The binder, a nanobody, covers a patch of a proteinase inhibitor where an acidic stretch of helix lies beside strands and loops bearing both hydrophobic and polar side chains. All structures and outcomes here are model predictions, and experiments might show different effects on binding.

Target sequence: MSDCRGKNSWPELKGTEGDAAVRIIERENRFVDAQIVLEGTIVTQDFRCDRVRVWVDTNGIVTRVPQIG

Starting binder: EVQLVESGGGLVQPGGSLTLSCAASGFTIGIDFMAWYRQAPGKKRELVAGILDNGGTNYMDSVKGRFTISRDNAKNSVYLQMNSLRAEDTAVYYCAAATMTRKRFRRYWGQGTLVTVSS

Residues are numbered sequentially along each chain, not by an antibody scheme. The binder's third variable loop, CDR3, makes most of the starting contacts, reaching target Asp19 and Glu26 on the helix, the strand from Asp33 to Leu38, and the loop from Thr58 to Gly60. The starting binder is the first lead.

## Mutant 1: position 105

Arginine in place of Phe105, in CDR3, is predicted to be severely damaging. The phenylalanine rests against target Thr58, Asn59 and Gly60, and its backbone hydrogen bonds to Asp19. The mutant cannot be placed reliably, suggesting that a flexible, charged chain is a poor substitute for the ring. The lead stands.

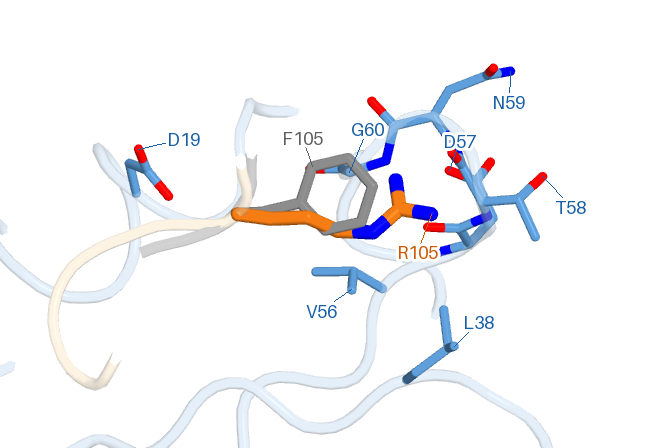
Arginine (orange) in place of Phe105 (gray), overlaid on the earlier pose, with target residues including Asp19 and Thr58 to Gly60 in blue. Here and below, any dashes link polar atoms that lie close in one sampled model; the description keeps to bonds found in a majority of the models.

## Mutant 2: position 100

With valine in place of Met100, in CDR3, predicted binding is much stronger. Valine keeps methionine's contacts with target Ile36 and Leu38 but not Val37, and its compact, branched shape may fit this hydrophobic strand better. The gain comes even though binder Tyr37 loses a hydrogen bond to target Asn59, and binder Arg104 its salt bridge to Asp19. This becomes the current lead.

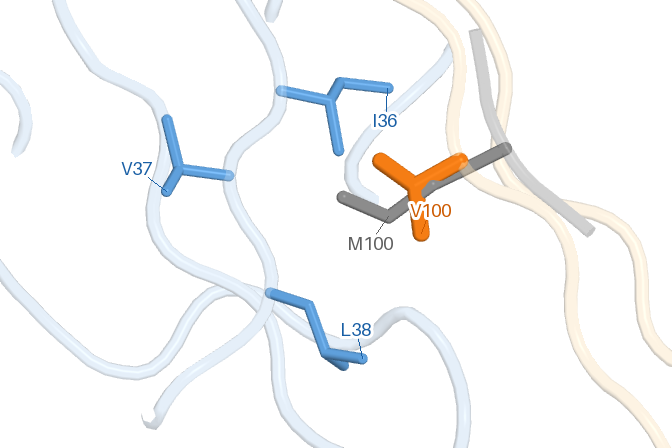
Valine in place of Met100, beside target Ile36, Val37 and Leu38.

## Mutant 3: positions 32, 100 and 105

Threonine in place of Asp32, glutamate in place of Val100 and methionine in place of Phe105 are together predicted to be very harmful. Asp32, in CDR1, only grazes target Leu38. No dependable complex emerges, plausibly because a charge now faces the hydrophobic strand and the ring is gone. None is kept.

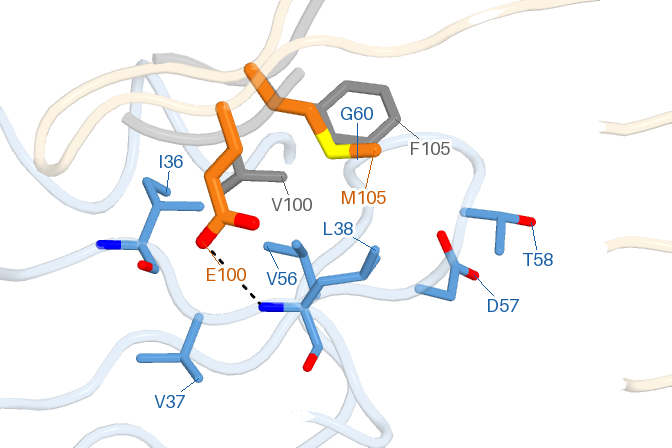
Methionine in place of Phe105 and glutamate in place of Val100, near target Ile36, Leu38 and Thr58.

## Mutant 4: position 105

The mutant with glutamine in place of Phe105 is expected to be a far weaker binder and is dropped. Glutamine keeps the backbone bond to target Asp19 and adds a hydrogen bond to the Gly60 backbone, but loses the packing against Thr58 and Asn59. The polar gain apparently cannot replace the ring's broad contact.

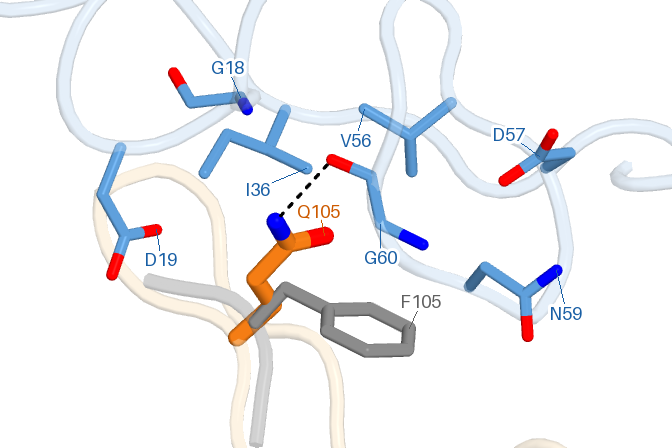
Glutamine in place of Phe105, near target Asp19, Asn59 and Gly60.

## Mutant 5: position 107

Glutamine in place of Arg107, in CDR3, is predicted to be tolerated, with no clear gain. It retains the hydrogen bond to the backbone of target Thr58 but gives up arginine's bonding and packing with Asn59, which therefore seem dispensable. The current lead keeps arginine.

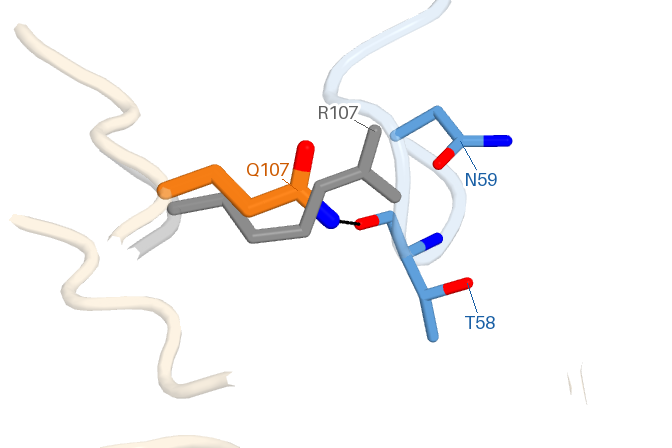
Glutamine in place of Arg107, beside target Thr58 and Asn59.

## Mutant 6: positions 33, 103 and 104

With methionine in place of Phe33, arginine in place of Lys103 and lysine in place of Arg104, predicted binding is much weaker. Methionine, in CDR1, holds target Thr58 but loses Leu38. Arginine preserves the salt bridges to target Glu26 and Asp33 and reaches Val22, but lacks lysine's hydrogen bond to the Ala34 backbone. Residue 104 loosens its contact with target Asp19. No single change can be blamed, and all are discarded.

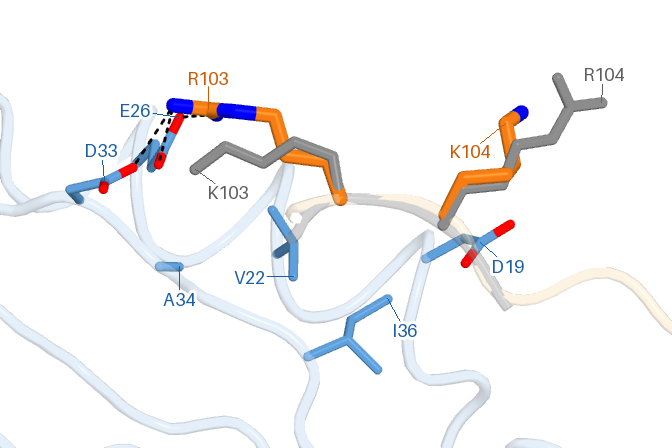
Arginine in place of Lys103 and lysine in place of Arg104, near target Asp19, Glu26, Asp33 and Ala34.

## Mutant 7: position 102

Threonine in place of Arg102, in CDR3, is predicted to be harmless but no improvement. The salt bridge to target Asp33 disappears, while contact with Gln35 and the backbone pairing with Ile36 persist. The charge thus appears unnecessary. The current lead is unchanged.

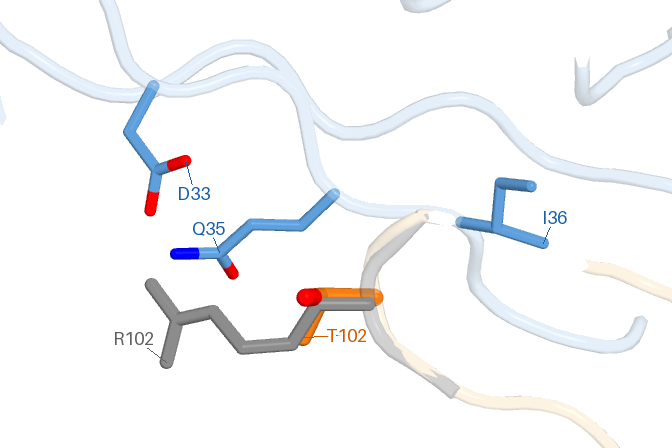
Threonine in place of Arg102, beside target Asp33, Gln35 and Ile36.

## Mutant 8: position 104

Serine in place of Arg104 leaves predicted binding about the same. Arginine lies against target Asp19, whereas the short serine only brushes Asp19 and Ile36, so that packing probably contributes little. Serine is not adopted.

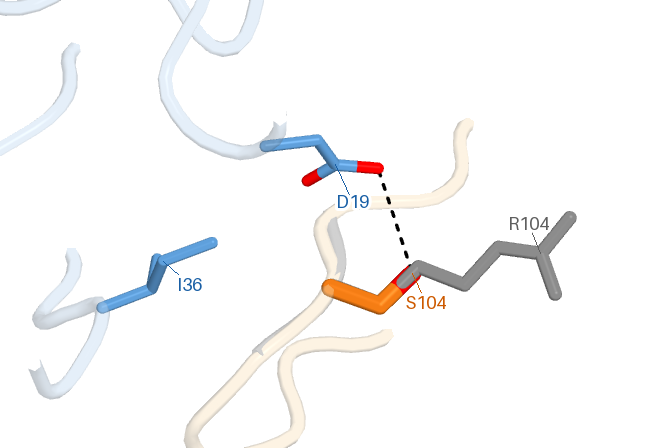
Serine in place of Arg104, near target Asp19 and Ile36.

## Mutant 9: position 105

Asparagine in place of Phe105 makes the design far less likely to bind, by the model. No trustworthy placement results; a small amide presumably cannot cover the target loop from Thr58 to Gly60 as the ring does. Phenylalanine stays.

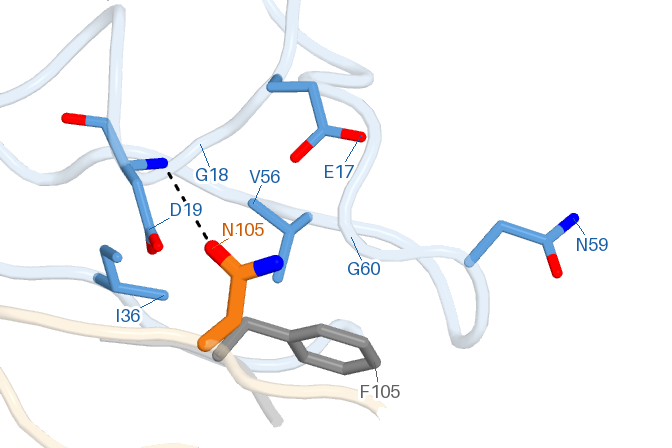
Asparagine in place of Phe105, near target Asp19, Asn59 and Gly60.

## Mutant 10: positions 56, 58 and 102

Tyrosine in place of Gly56, isoleucine in place of Asn58 and proline in place of Arg102 are jointly predicted to be advantageous. The first two, in CDR2, replace residues with no steady contact: tyrosine now leans on target Gly40, and isoleucine skims target Thr58. Proline gives up the salt bridge to target Asp33 but keeps the Gln35 and Ile36 contacts, while binder Arg104 slips off Asp19. Wider coverage or a stiffer CDR3 could explain the gain. All three enter the current lead.

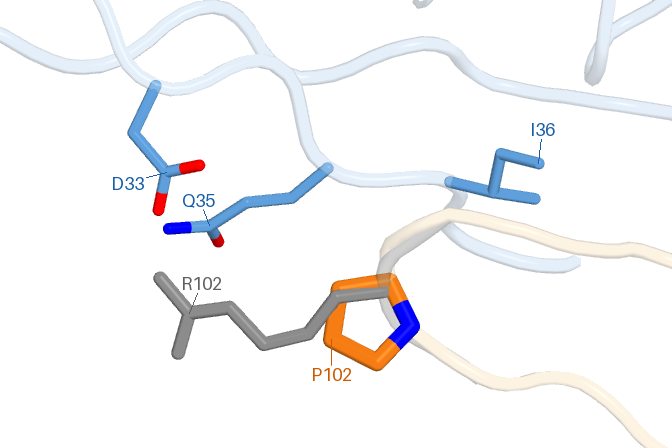
Proline in place of Arg102, beside target Asp33, Gln35 and Ile36.

## Mutant 11: positions 32, 54 and 56

With isoleucine in place of Asp32, tyrosine in place of Asn54 and serine in place of Tyr56, predicted binding is weaker. Isoleucine settles against target Leu38, but binder Val100 loses that contact. In CDR2, residue 54 still hydrogen bonds to the backbone of target Gly40, while serine no longer reaches it. The losses seem to outweigh the gain, and the current lead stands.

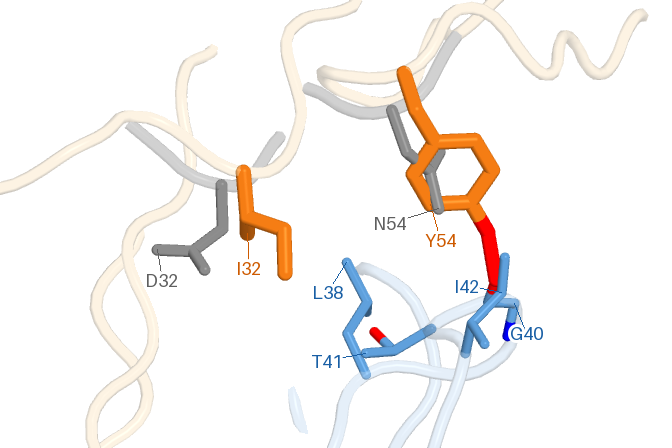
Tyrosine in place of Asn54 and isoleucine in place of Asp32, near target Leu38 and Gly40.

## Mutant 12: positions 101, 105 and 107

Serine in place of Thr101, histidine in place of Phe105 and tyrosine in place of Arg107 are predicted to be highly damaging and are not kept. Thr101 hardly meets target Ile36, but the other two original residues grip the loop around Asn59. Disturbing that grip is a likely cause, although the complex is too uncertain to show new contacts.

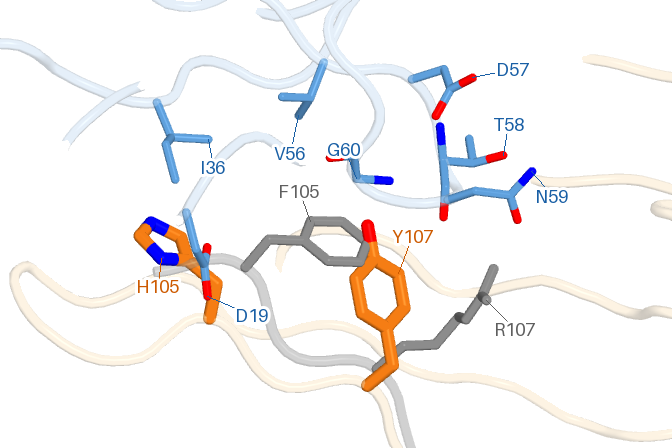
Histidine in place of Phe105 and tyrosine in place of Arg107, overlaid on the earlier pose near target Thr58 to Gly60.

## Mutant 13: position 33

Leucine in place of Phe33 is predicted to be helpful. It stays against target Thr58 and releases Leu38. In the binder's framework, Tyr37 gains hydrogen bonds to the backbone and side chain of target Thr58, and Leu47 packs against it too. The smaller side chain may let the framework approach more closely. This becomes the current lead.

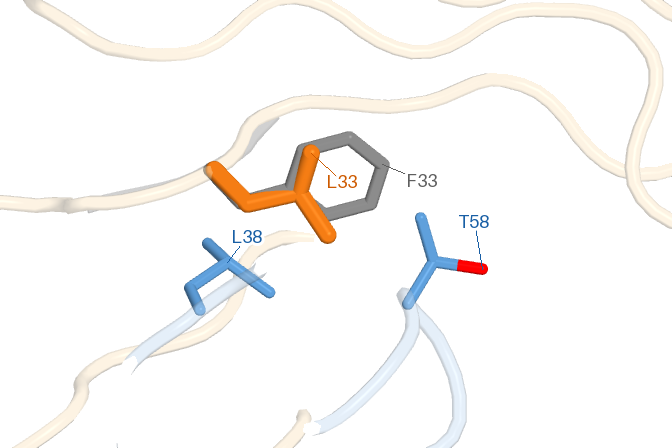
Leucine in place of Phe33, near target Leu38 and Thr58.

## Mutant 14: positions 32, 56 and 100

With phenylalanine in place of Asp32, serine in place of Tyr56 and arginine in place of Val100, the mutant is expected to be a much weaker binder. It has no reliable bound arrangement. A bulky charge probably suits target Ile36 and Leu38 poorly, though losing the tyrosine at Gly40 or crowding Leu38 with a ring may contribute. None is retained.

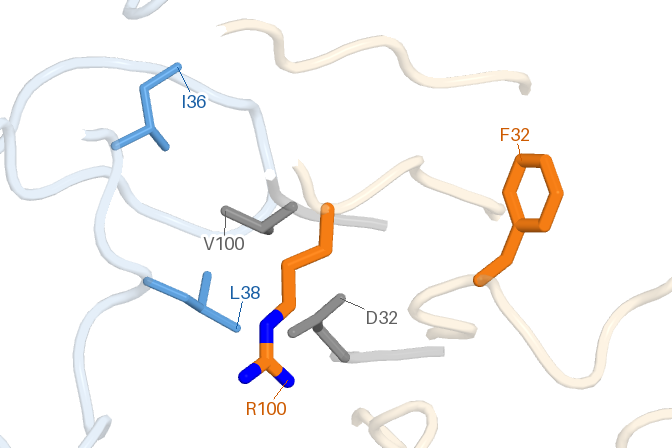
Arginine in place of Val100 and phenylalanine in place of Asp32, near target Ile36 and Leu38.

## Mutant 15: positions 56, 102 and 107

Proline in place of Tyr56, glycine in place of Pro102 and alanine in place of Arg107 are predicted to be very harmful. Proline scarcely reaches target Gly40, glycine keeps the Ile36 backbone pairing but loses Gln35, and alanine abandons Thr58 and Asn59. Binder Asn54 loses its bond to Gly40, and binder Arg104 the Asp19 salt bridge that has re-formed in the current lead. Extra packing by binder Tyr37 and Lys103 apparently cannot compensate, and the mutant is dropped.

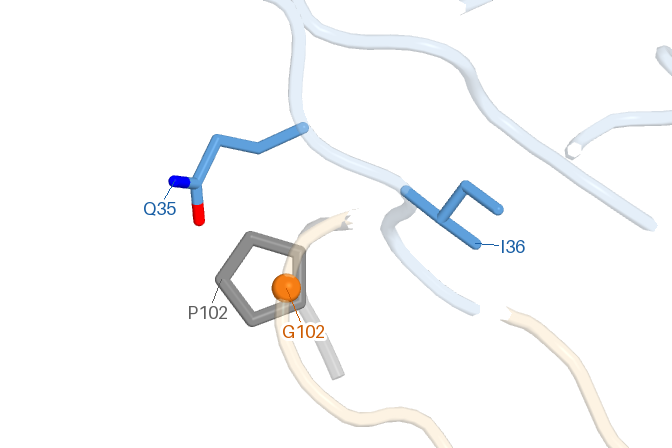
Glycine in place of Pro102, beside target Gln35 and Ile36.

## Mutant 16: positions 33, 101 and 105

Isoleucine in place of Leu33, tyrosine in place of Thr101 and histidine in place of Phe105 leave the design far less likely to bind, by the model. Leu33 and Phe105 both meet target Thr58, and the smaller, more polar histidine may cover that loop poorly. Without a credible complex, the cause remains unresolved. The current lead stays.

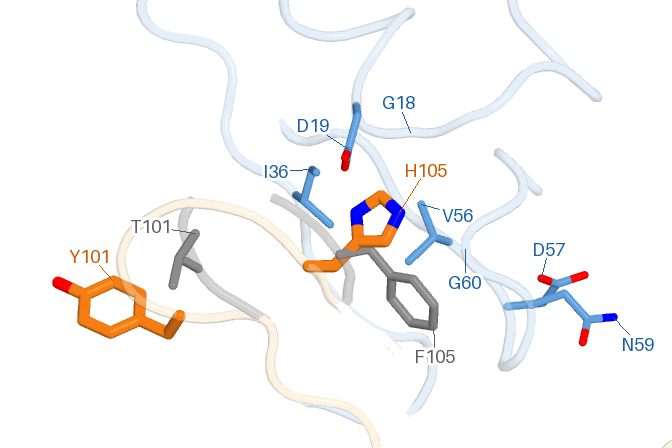
Histidine in place of Phe105 and tyrosine in place of Thr101, overlaid on the earlier pose near target Asp19, Ile36 and Asn59.

## Mutant 17: positions 104, 105 and 107

With aspartate in place of Arg104, isoleucine in place of Phe105 and tryptophan in place of Arg107, predicted binding is far weaker. Aspartate replaces a salt bridge with a like charge beside target Asp19. Isoleucine contacts target Ile36 and Val56 instead of the loop, and tryptophan covers Thr58 and Asn59 without arginine's hydrogen bonds. Each could contribute, and none is kept.

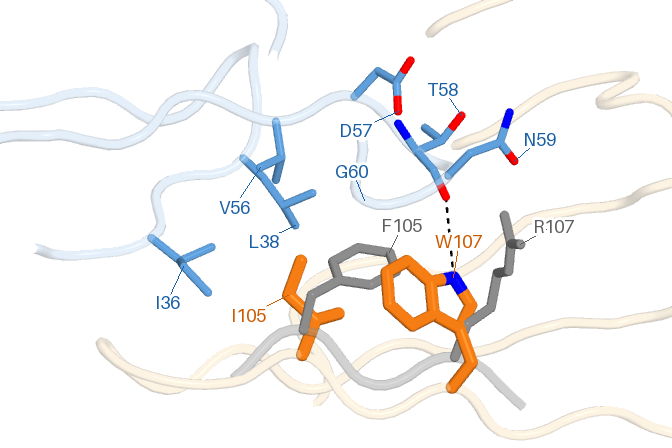
Isoleucine in place of Phe105 and tryptophan in place of Arg107, near target Ile36, Val56, Thr58 and Asn59.

## The final design

The best design is mutant 13, with Leu33, Tyr56, Ile58, Val100 and Pro102. Its complex is modelled with confidence, and predicted binding is much stronger than at the start.

Final binder: EVQLVESGGGLVQPGGSLTLSCAASGFTIGIDLMAWYRQAPGKKRELVAGILDNGYTIYMDSVKGRFTISRDNAKNSVYLQMNSLRAEDTAVYYCAAATVTPKRFRRYWGQGTLVTVSS

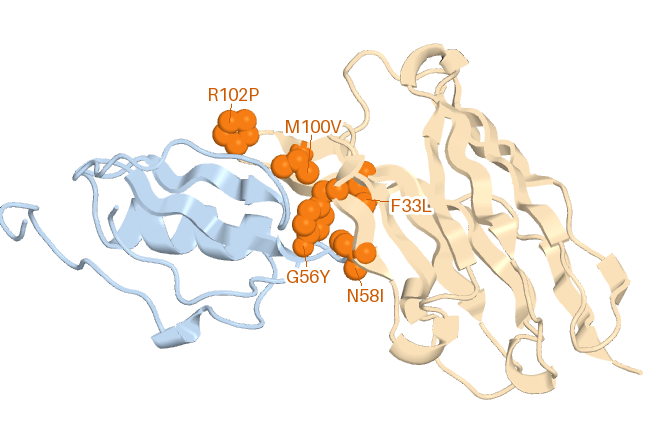
The final complex, with the target pale blue, the binder pale orange and side chains that differ from the start as orange spheres.

## What the predictions favor

The predictions most clearly favor phenylalanine at binder position 105, against the target loop from Thr58 to Gly60, and a compact hydrophobic valine at 100, against target Ile36 and Leu38. They prefer leucine to phenylalanine at 33, with the framework engaging target Thr58. Binder Tyr56, Ile58 and Pro102 are supported as a group.

Binder Lys103 bridges target Glu26 and Asp33, though it is never changed alone. Other charges look less important: threonine at 102 and glutamine at 107 preserve hydrogen bonds to the target backbone and are tolerated, as is serine at 104.

The predictions strongly disfavor arginine or amide side chains at 105. With less certainty, because the changes come in combination, they also disfavor the other replacements tried there, either charge at 100, an acid facing target Asp19, and trimming binder positions 56, 102 and 107 together.